The target is the NADH-FMN oxidoreductase RutF from Actinomycetes, a member of the flavin reductase (DIM6/NTAB) family. Its site spans helices, strands and loops, mixing arginines and histidines with small polar and hydrophobic side chains.

Target sequence: MKTEDCAPSHLGVSAENYRHAISRLPTGVTVITTVGPVGCTANAVMSLSLDPPSVLLSLTTASRTLAHIRAHGRFAVNVLPWTDRRLVAQFATGTPAERFADVPWHGVGGVPVLTQASVSVVCAVRETVSLLDHTLIAGTAEWTQVNDTPATVLYGNEQYAVGL

Starting minibinder, 68 residues: ATLQELAYHIEALSAAIDQYNDEQERLANGEISEDDIEYYIYDNDGVITEEFLEDMAEEVYELAKELL

The two are predicted to dock like this:
């Protein structure tokens, strides 16, 4: 077995070594939802600004969810509660119908919001930027809800509760 | 706006086909494993399978029909 944790690489870090290292950066985990309904699991989400209140997220250019976001100009960020941690995998595979099966959701200004989310943020797309094999999406927050339930954190490819 | 919607979906489908072909080639060459493809930490809209591509293509077809 070769370790790819080697400082003197002339061609950069291997994808395997990068994946291993970056999985040790703790992240929240969300489901991004939009008109369809469609949605996908994402953890490349951050607060961008307070003026105006904005999020930044990154989705692969291959994303169906991205295509719908760009087409409709709106999306929601749904922070996954610990009690719904099964949705991490459920929104990472399958068709939109399979992803939303038995998942309570409701519309906010026409945008799907997962009813049990620990936090929901409905956004209007402000800008998209193509970068490598991804598209960055900046969204201005138009509506928020906080349900004060424990959230799910990803670390080392495992799931943990926070806020118990 | 509807023609632009079709364009976004075609772009996503084209990118998904390219990603699928690249993953299949790298699997065949032993450059990656199935675990590398099941990337759930960062921003995947799911594992790209032939069924996934067919479902995306059907959506593109239906959208194009609405315009024509």
């Amino acid at each position: 077995m070769k370790t790819e944790d080697c400082a003197p690489s002339h061609l950069g870090v291997s994808a395997e070594n990068y994946r291993h290292a970056i999985s040790r950066l703790p992240t929240g985990v969300t489901v991004i939802t939009t008109v369809g309904p469609v949605g996908c699991t994402a953890n490349a989400v951050m607060s961008l600004s307070l003026d105006p209140p904005s999020v930044l997220l990154s989705l692969t250019t291959a994303s169906r969810t991205l295509a719908h976001i760009r087409a409709h100009g709106r999306f929601a960020v749904n922070v996954l509660p610990w009690t719904d941690r099964r949705l991490v995998a459920q929104f990472a595979t399958g068709t939109p119908a399979e992803r939303f099966a038995d998942v309570p959701w409701h519309g906010v200004g026409g945008v799907p919001v997962l009813t049990q989310a620990s936090v929901s943020v409905v956004c209007a797309v402000r800008e998209t930027v193509s970068l490598l094999d991804h598209t960055l999406i900046a969204g201005t927050a138009e509506w928020t809800q906080v349900n004060d339930t424990p959230a799910t954190v990803l670390y080392g490819n495992e799931q943990y509760a926070v806020g118990l | 706006a509807t023609l632009q919607e079709l364009a976004y979906h075609i772009e996503a489908l084209s990118a998904a086909i390219d990603q699928y072909n690249d993953e299949q080639e790298r699997l065949a060459n032993g450059e990656i494993s199935e675990d590398d493809i099941e990337y759930y930490i960062y921003d995947n809209d799911g594992v790209i399978t032939e069924e996934f591509l067919e479902d995306m293509a059907e959506e593109v077809y239906e959208l194009a029909k609405e315009l024509l």

All structures and binding outcomes described here are computed rather than measured.

Initially, binder helix 1 lies along target A67 to A71, helix 2 reaches target R19, the following loop meets target N43 and T60, and helix 3 faces target R64. Target residues are always labelled as such; all others are the binder's. Each variant is built from the best design so far, the baseline, and its edits carry forward only if it outperforms that baseline.

I41L/Y42H comes out level with the starting design in the prediction. Y42 rests against target N43 and hydrogen-bonds to it through the backbone, whereas H42 only grazes it, and L41 has no lasting partner. The contacts do not explain why these losses are tolerated.

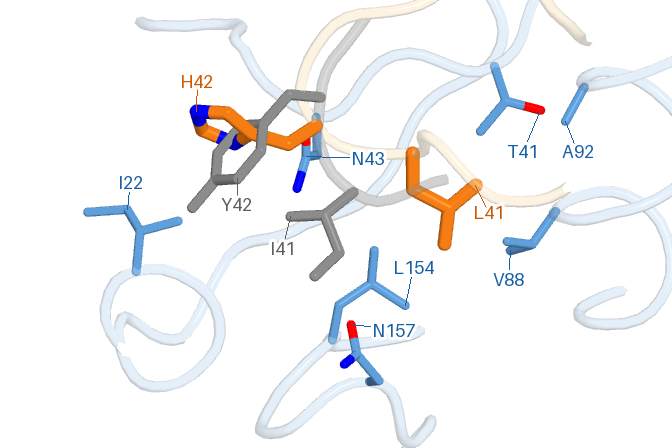
Y42H and I41L near target T41, N43 and V88, with old side chains in gray, new ones in orange and target residues in blue. Dashes in these pictures mark polar contacts in a single prediction; the discussion ignores those that don't recur across predictions.

Y8K/H9W/M56H underperforms severely in silico. In the baseline, Y8 lies against target R70 and A71, H9 hydrogen-bonds to target H68, and M56 contacts target R64. The variant cannot be placed reliably, so repulsion between K8 and target R70 is only a possible cause.

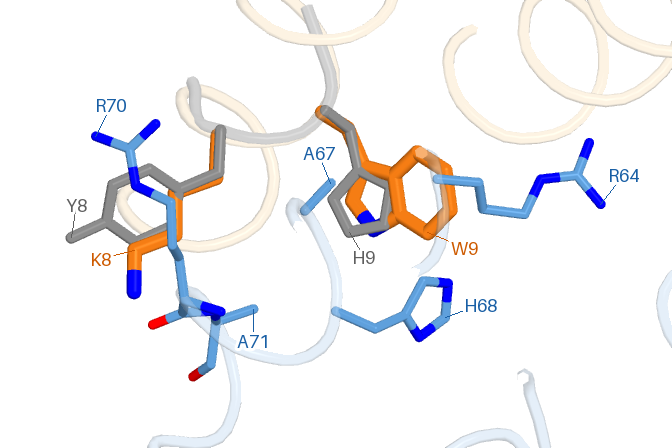
Y8K and H9W laid onto the baseline pose, beside target H68, R70 and A71.

With E11S/A15Y/I41A, the design comes out behind in the prediction. Serine gives up the salt bridge from E11 to target R70, a plausible cost. Y15 touches target T61 and A62 just as alanine does, finding no new partner for its bulk, and A41 remains marginal.

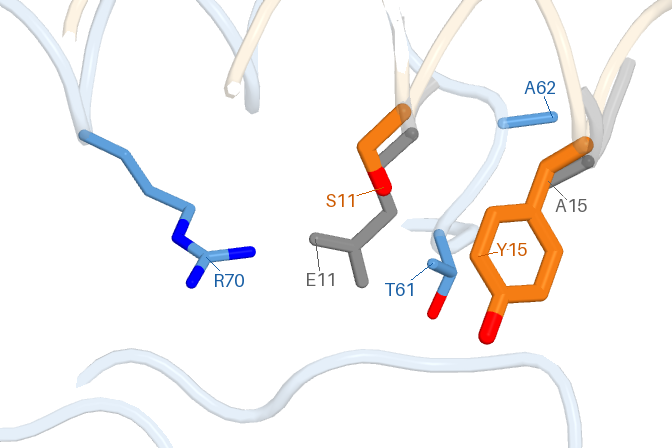
A15Y and E11S with target T61, A62 and R70.

H9M/V47I outperforms the baseline in silico and replaces it. Flexible, nonpolar M9 trades the hydrogen bond to target H68 for packing against target R64, retaining contact with target A67. Where V47 only brushes target A92, I47 pairs with it backbone to backbone, perhaps because the larger side chain settles the loop. Either edit could supply the gain.

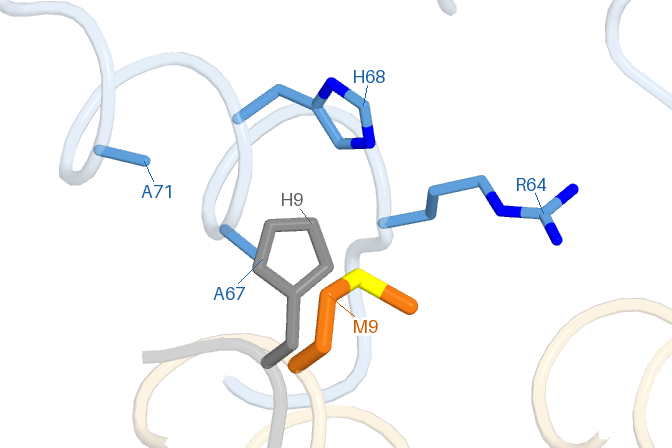
H9M among target R64, A67, H68 and A71.

The prediction puts M9H/N21E/E38Y behind. H9 recovers its hydrogen bond to target H68, Y38 reaches target N157, and E21 stays off the interface. However, Y8 leaves target A67 and I47 loses its bond to target A92, which may outweigh the additions.

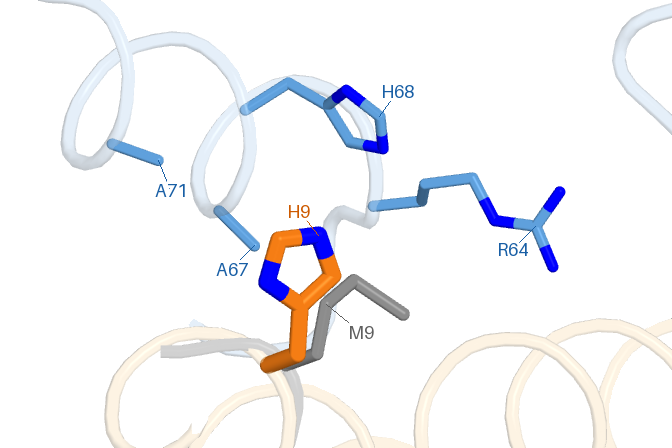
M9H with target R64, A67 and H68.

M9R/D43E/E59R falls far behind in the prediction. The binder shifts, neither arginine finds a stable partner, and the E59 salt bridge to target R64 disappears. D43 hydrogen-bonds to target T60 and H134, but the longer E43 sits near the acidic target D133. Poorly matched charges are a likely cause.

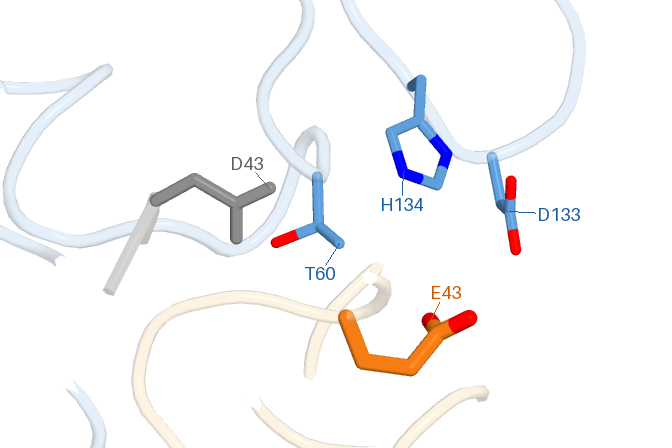
D43E near target T60, D133 and H134, with the old binder laid onto the new pose.

E5I/A12N underperforms in silico. I5 preserves packing with target A71, while N12 turns alanine's glancing contacts into hydrogen bonds to the backbone of target T61 and S63. Meanwhile, Y42 loses its backbone pairing with target N43. Burying a polar amide may cost more than its new bonds repay.

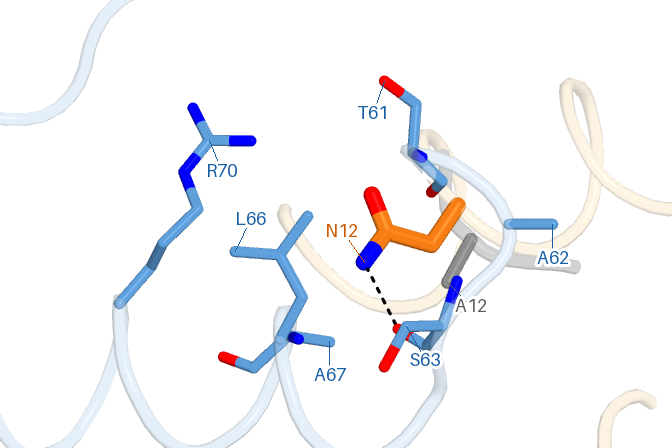
A12N beside target T61, S63 and A67.

For E11P/E59D, the predicted result is behind the baseline. Proline removes the salt bridge to target R70 and may distort helix 1. D59 still pairs with target R64 but loses glutamate's hydrogen bond and packing with target H68, presumably because it is one carbon shorter.

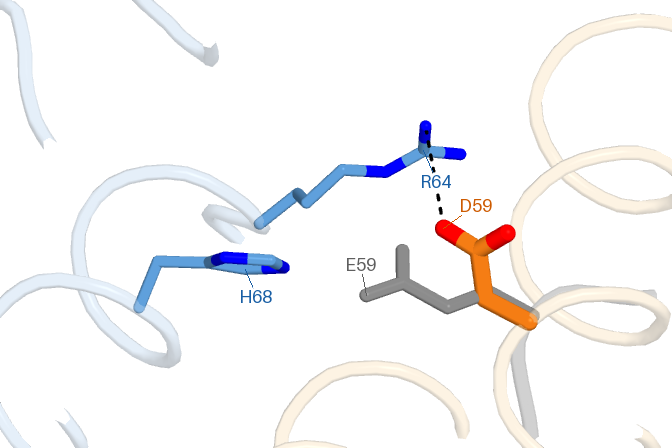
E59D with target R64 and H68.

A12T/D45M underperforms by a wide margin in silico. D45 hydrogen-bonds to target S63 and T65 and the backbone of target R64, and forms a salt bridge with target R99. Methionine cannot reproduce this network and instead touches target T60 in a shifted pose. That loss is the likelier cause, although T12 also presses more closely on target A62 and A67.

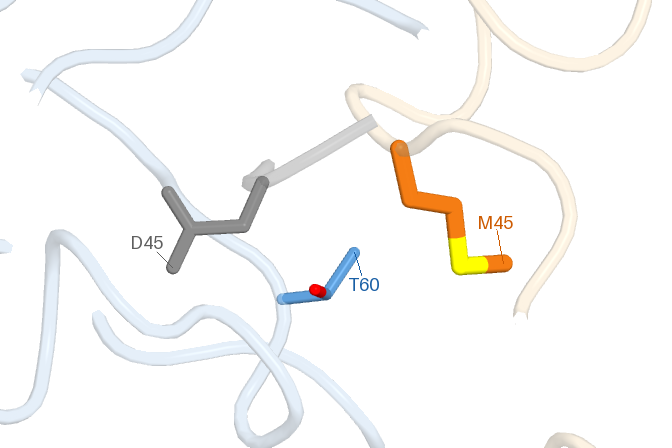
D45M beside target T60, with the old binder overlaid on the new pose.

M9H/E23F/D55E roughly matches the baseline in the prediction. H9 retains only target A67, F23 makes no lasting contact, and E55 exchanges aspartate's salt bridge to target R64 for packing against target P96. New contacts from I41, F52 and E59 may compensate. Methionine at position 9 thus appears dispensable in this combination.

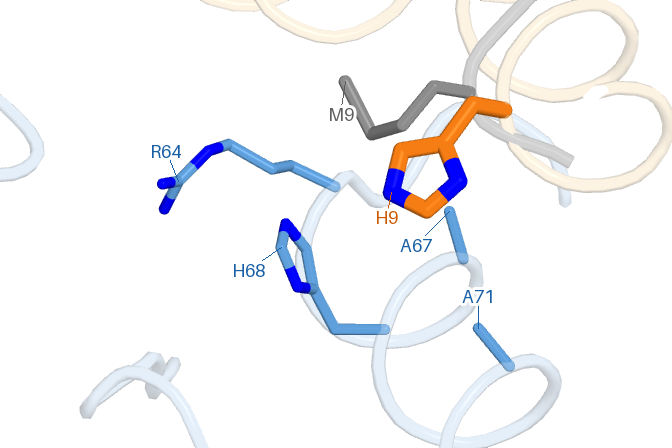
M9H alongside target R64, A67 and A71.

Y40L/N44F makes little difference in silico. L40 loses tyrosine's contact with target R19, and the binder shifts. Whereas N44 touches target T60, F44 lies among target T41, N43, V88 and L154. Covering this partly hydrophobic patch may offset the losses around helix 2.

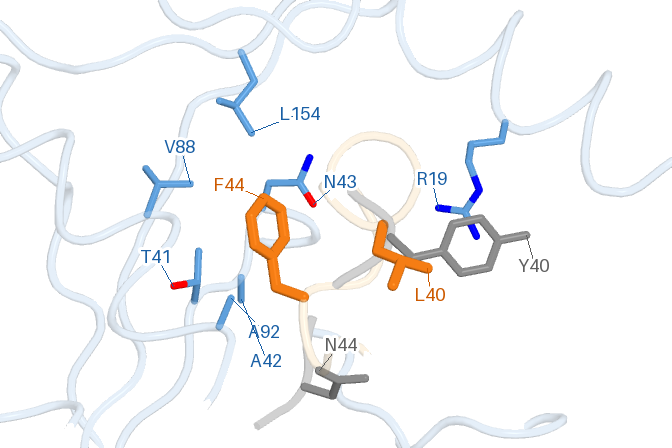
N44F and Y40L with target R19, V88 and L154, the old binder laid onto the new pose.

The prediction places Y8D/D43F/I47V far behind. D8 replaces broad aromatic packing with a hydrogen bond to the backbone of target A71, and E11 loses its salt bridge. F43 abandons target T60 and H134 for target T41, N43 and L154, while V47 touches target T93 without bonding to target A92. Disruption of both helix 1 and the loop may contribute.

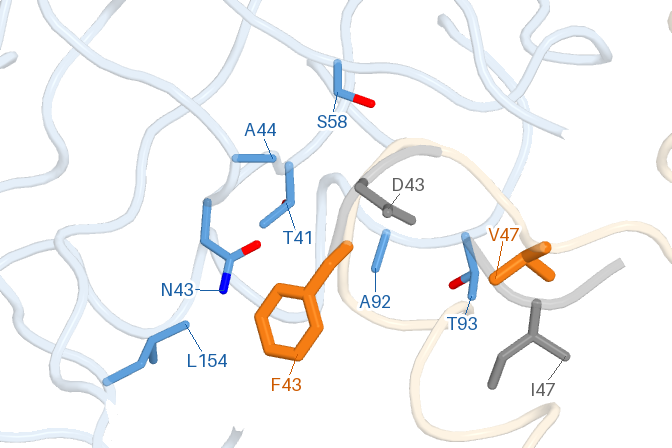
D43F and I47V near target N43, A92, T93 and L154.

A15Y/N44Y/D45Q comes out behind in the prediction. Y15 keeps alanine's partners, and Y44 reaches target T41, V88 and A92 as the binder shifts. Glutamine, longer than aspartate and neutral, loses the D45 network, suggesting that polarity alone is insufficient there.

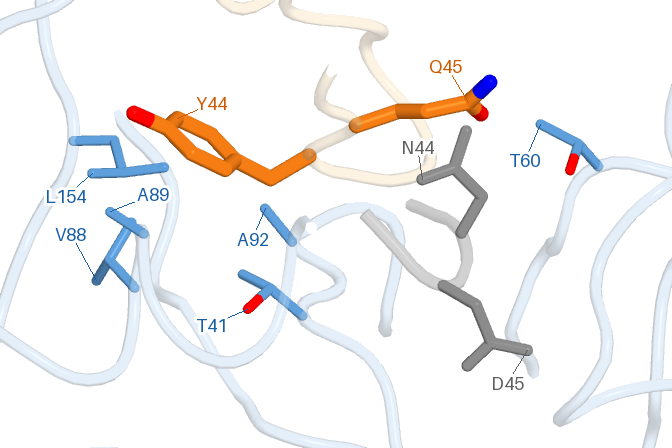
D45Q and N44Y with target T60, V88 and A92, the old binder overlaid on the new pose.

In silico, A12V/Y39S/Y42T underperforms heavily. S39 no longer reaches target R19 and N157, and T42 gives up tyrosine's packing with target T41, V88 and L154 and its backbone bond to target N43. V12 adds local packing, but the binder shifts. The small polar replacements probably cannot cover the surface the rings occupy.

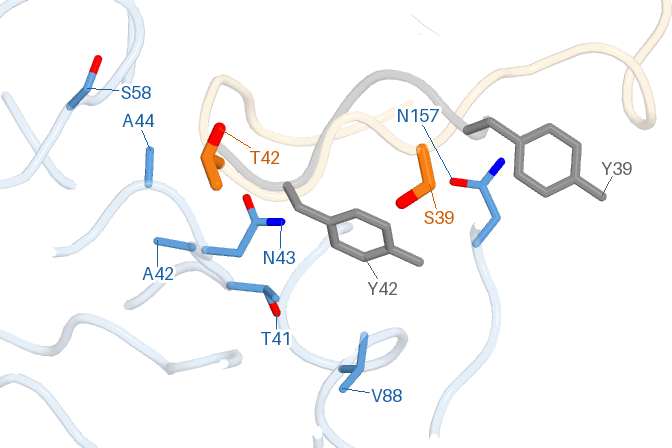
Y42T and Y39S near target N43, V88 and N157.

N44S/D45Y/E59N lands far behind in the prediction. No dependable arrangement of the complex emerges, so the new contacts are unknown. The edits remove the acidic partners of target R99 and R64 at positions 45 and 59, which plausibly explains the decline.

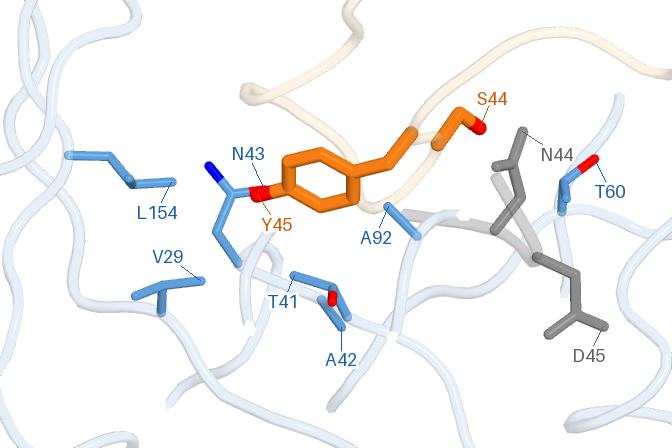
D45Y and N44S laid onto the baseline pose, near target T41, N43 and T60.

M9F/D35E underperforms the baseline in silico. Position 35 has no stable target contact with either side chain, which points toward position 9. F9 touches target A67 and H68 but loses target R64, perhaps because a rigid ring adapts less readily than methionine.

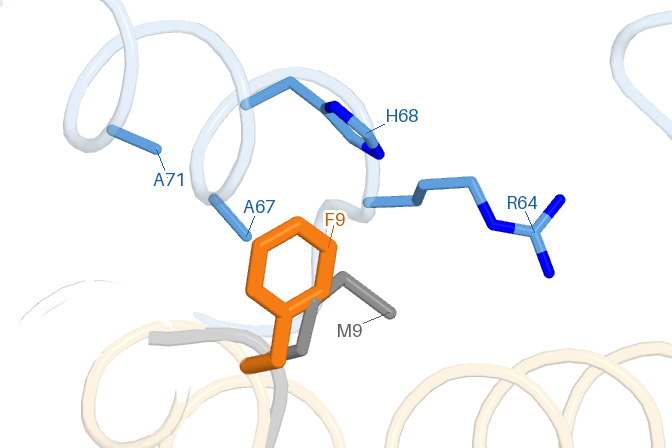
M9F among target R64, A67 and H68.

D43F/I48Y/F52M comes out ahead in the prediction and becomes the baseline. F43 exchanges aspartate's hydrogen bonds for hydrophobic packing against target Y18 and I22. Y48 hydrogen-bonds to the backbone of target A62, and M52 settles against target T93 and G94, both replacing faint contacts. These gains apparently outweigh the loss of the D36 salt bridge to target R19 and the Y42 backbone bond. D43F has different partners in Y8D/D43F/I47V, so its value may depend on the accompanying edits.

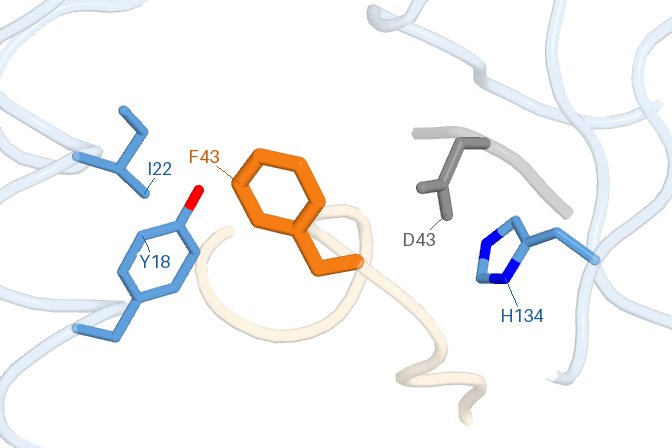
D43F with target Y18, I22 and H134, the old binder laid onto the new pose.

The best design carries H9M/D43F/V47I/I48Y/F52M. It far outperforms the start in silico, and its interface is predicted with confidence.

Final sequence: ATLQELAYMIEALSAAIDQYNDEQERLANGEISEDDIEYYIYFNDGIYTEEMLEDMAEEVYELAKELL

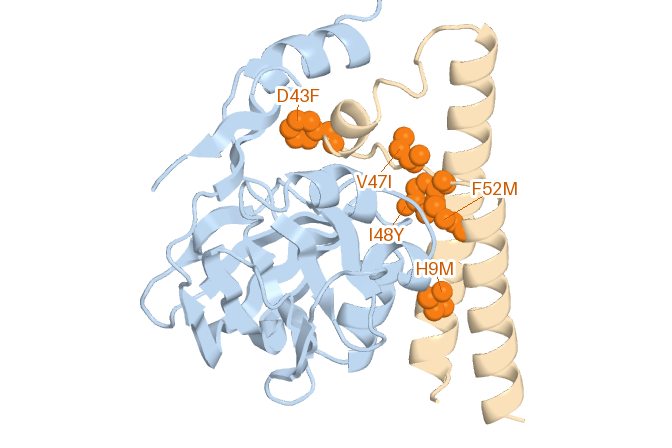
The final complex, with the target pale blue, the binder pale orange and side chains changed from the start as orange spheres.

The predictions favor acidic side chains facing the target's arginines: E11 for target R70, and D55 and E59 for target R64, with glutamate at 59 also reaching target H68. They favor keeping D45 too, since every variant replacing it falls behind, although it is not among the final model's main contacts. On helix 1, they prefer aromatic Y8, flexible M9 and small alanines at 12 and 15.

Elsewhere, the favored interface uses large aromatic or nonpolar side chains: Y39 against target R19, I41 and Y42 over target V88 and L154, F43 against target Y18 and I22, and M52 beside target T93, supported by hydrogen bonds from I47 and Y48. Because the edits come in groups, these individual preferences remain inferences. The predictions argue against charged residues at 8 and 9, extra bulk at 12 and 15, shrinking Y39 and Y42 together, and removing the acids at 11, 45 and 59.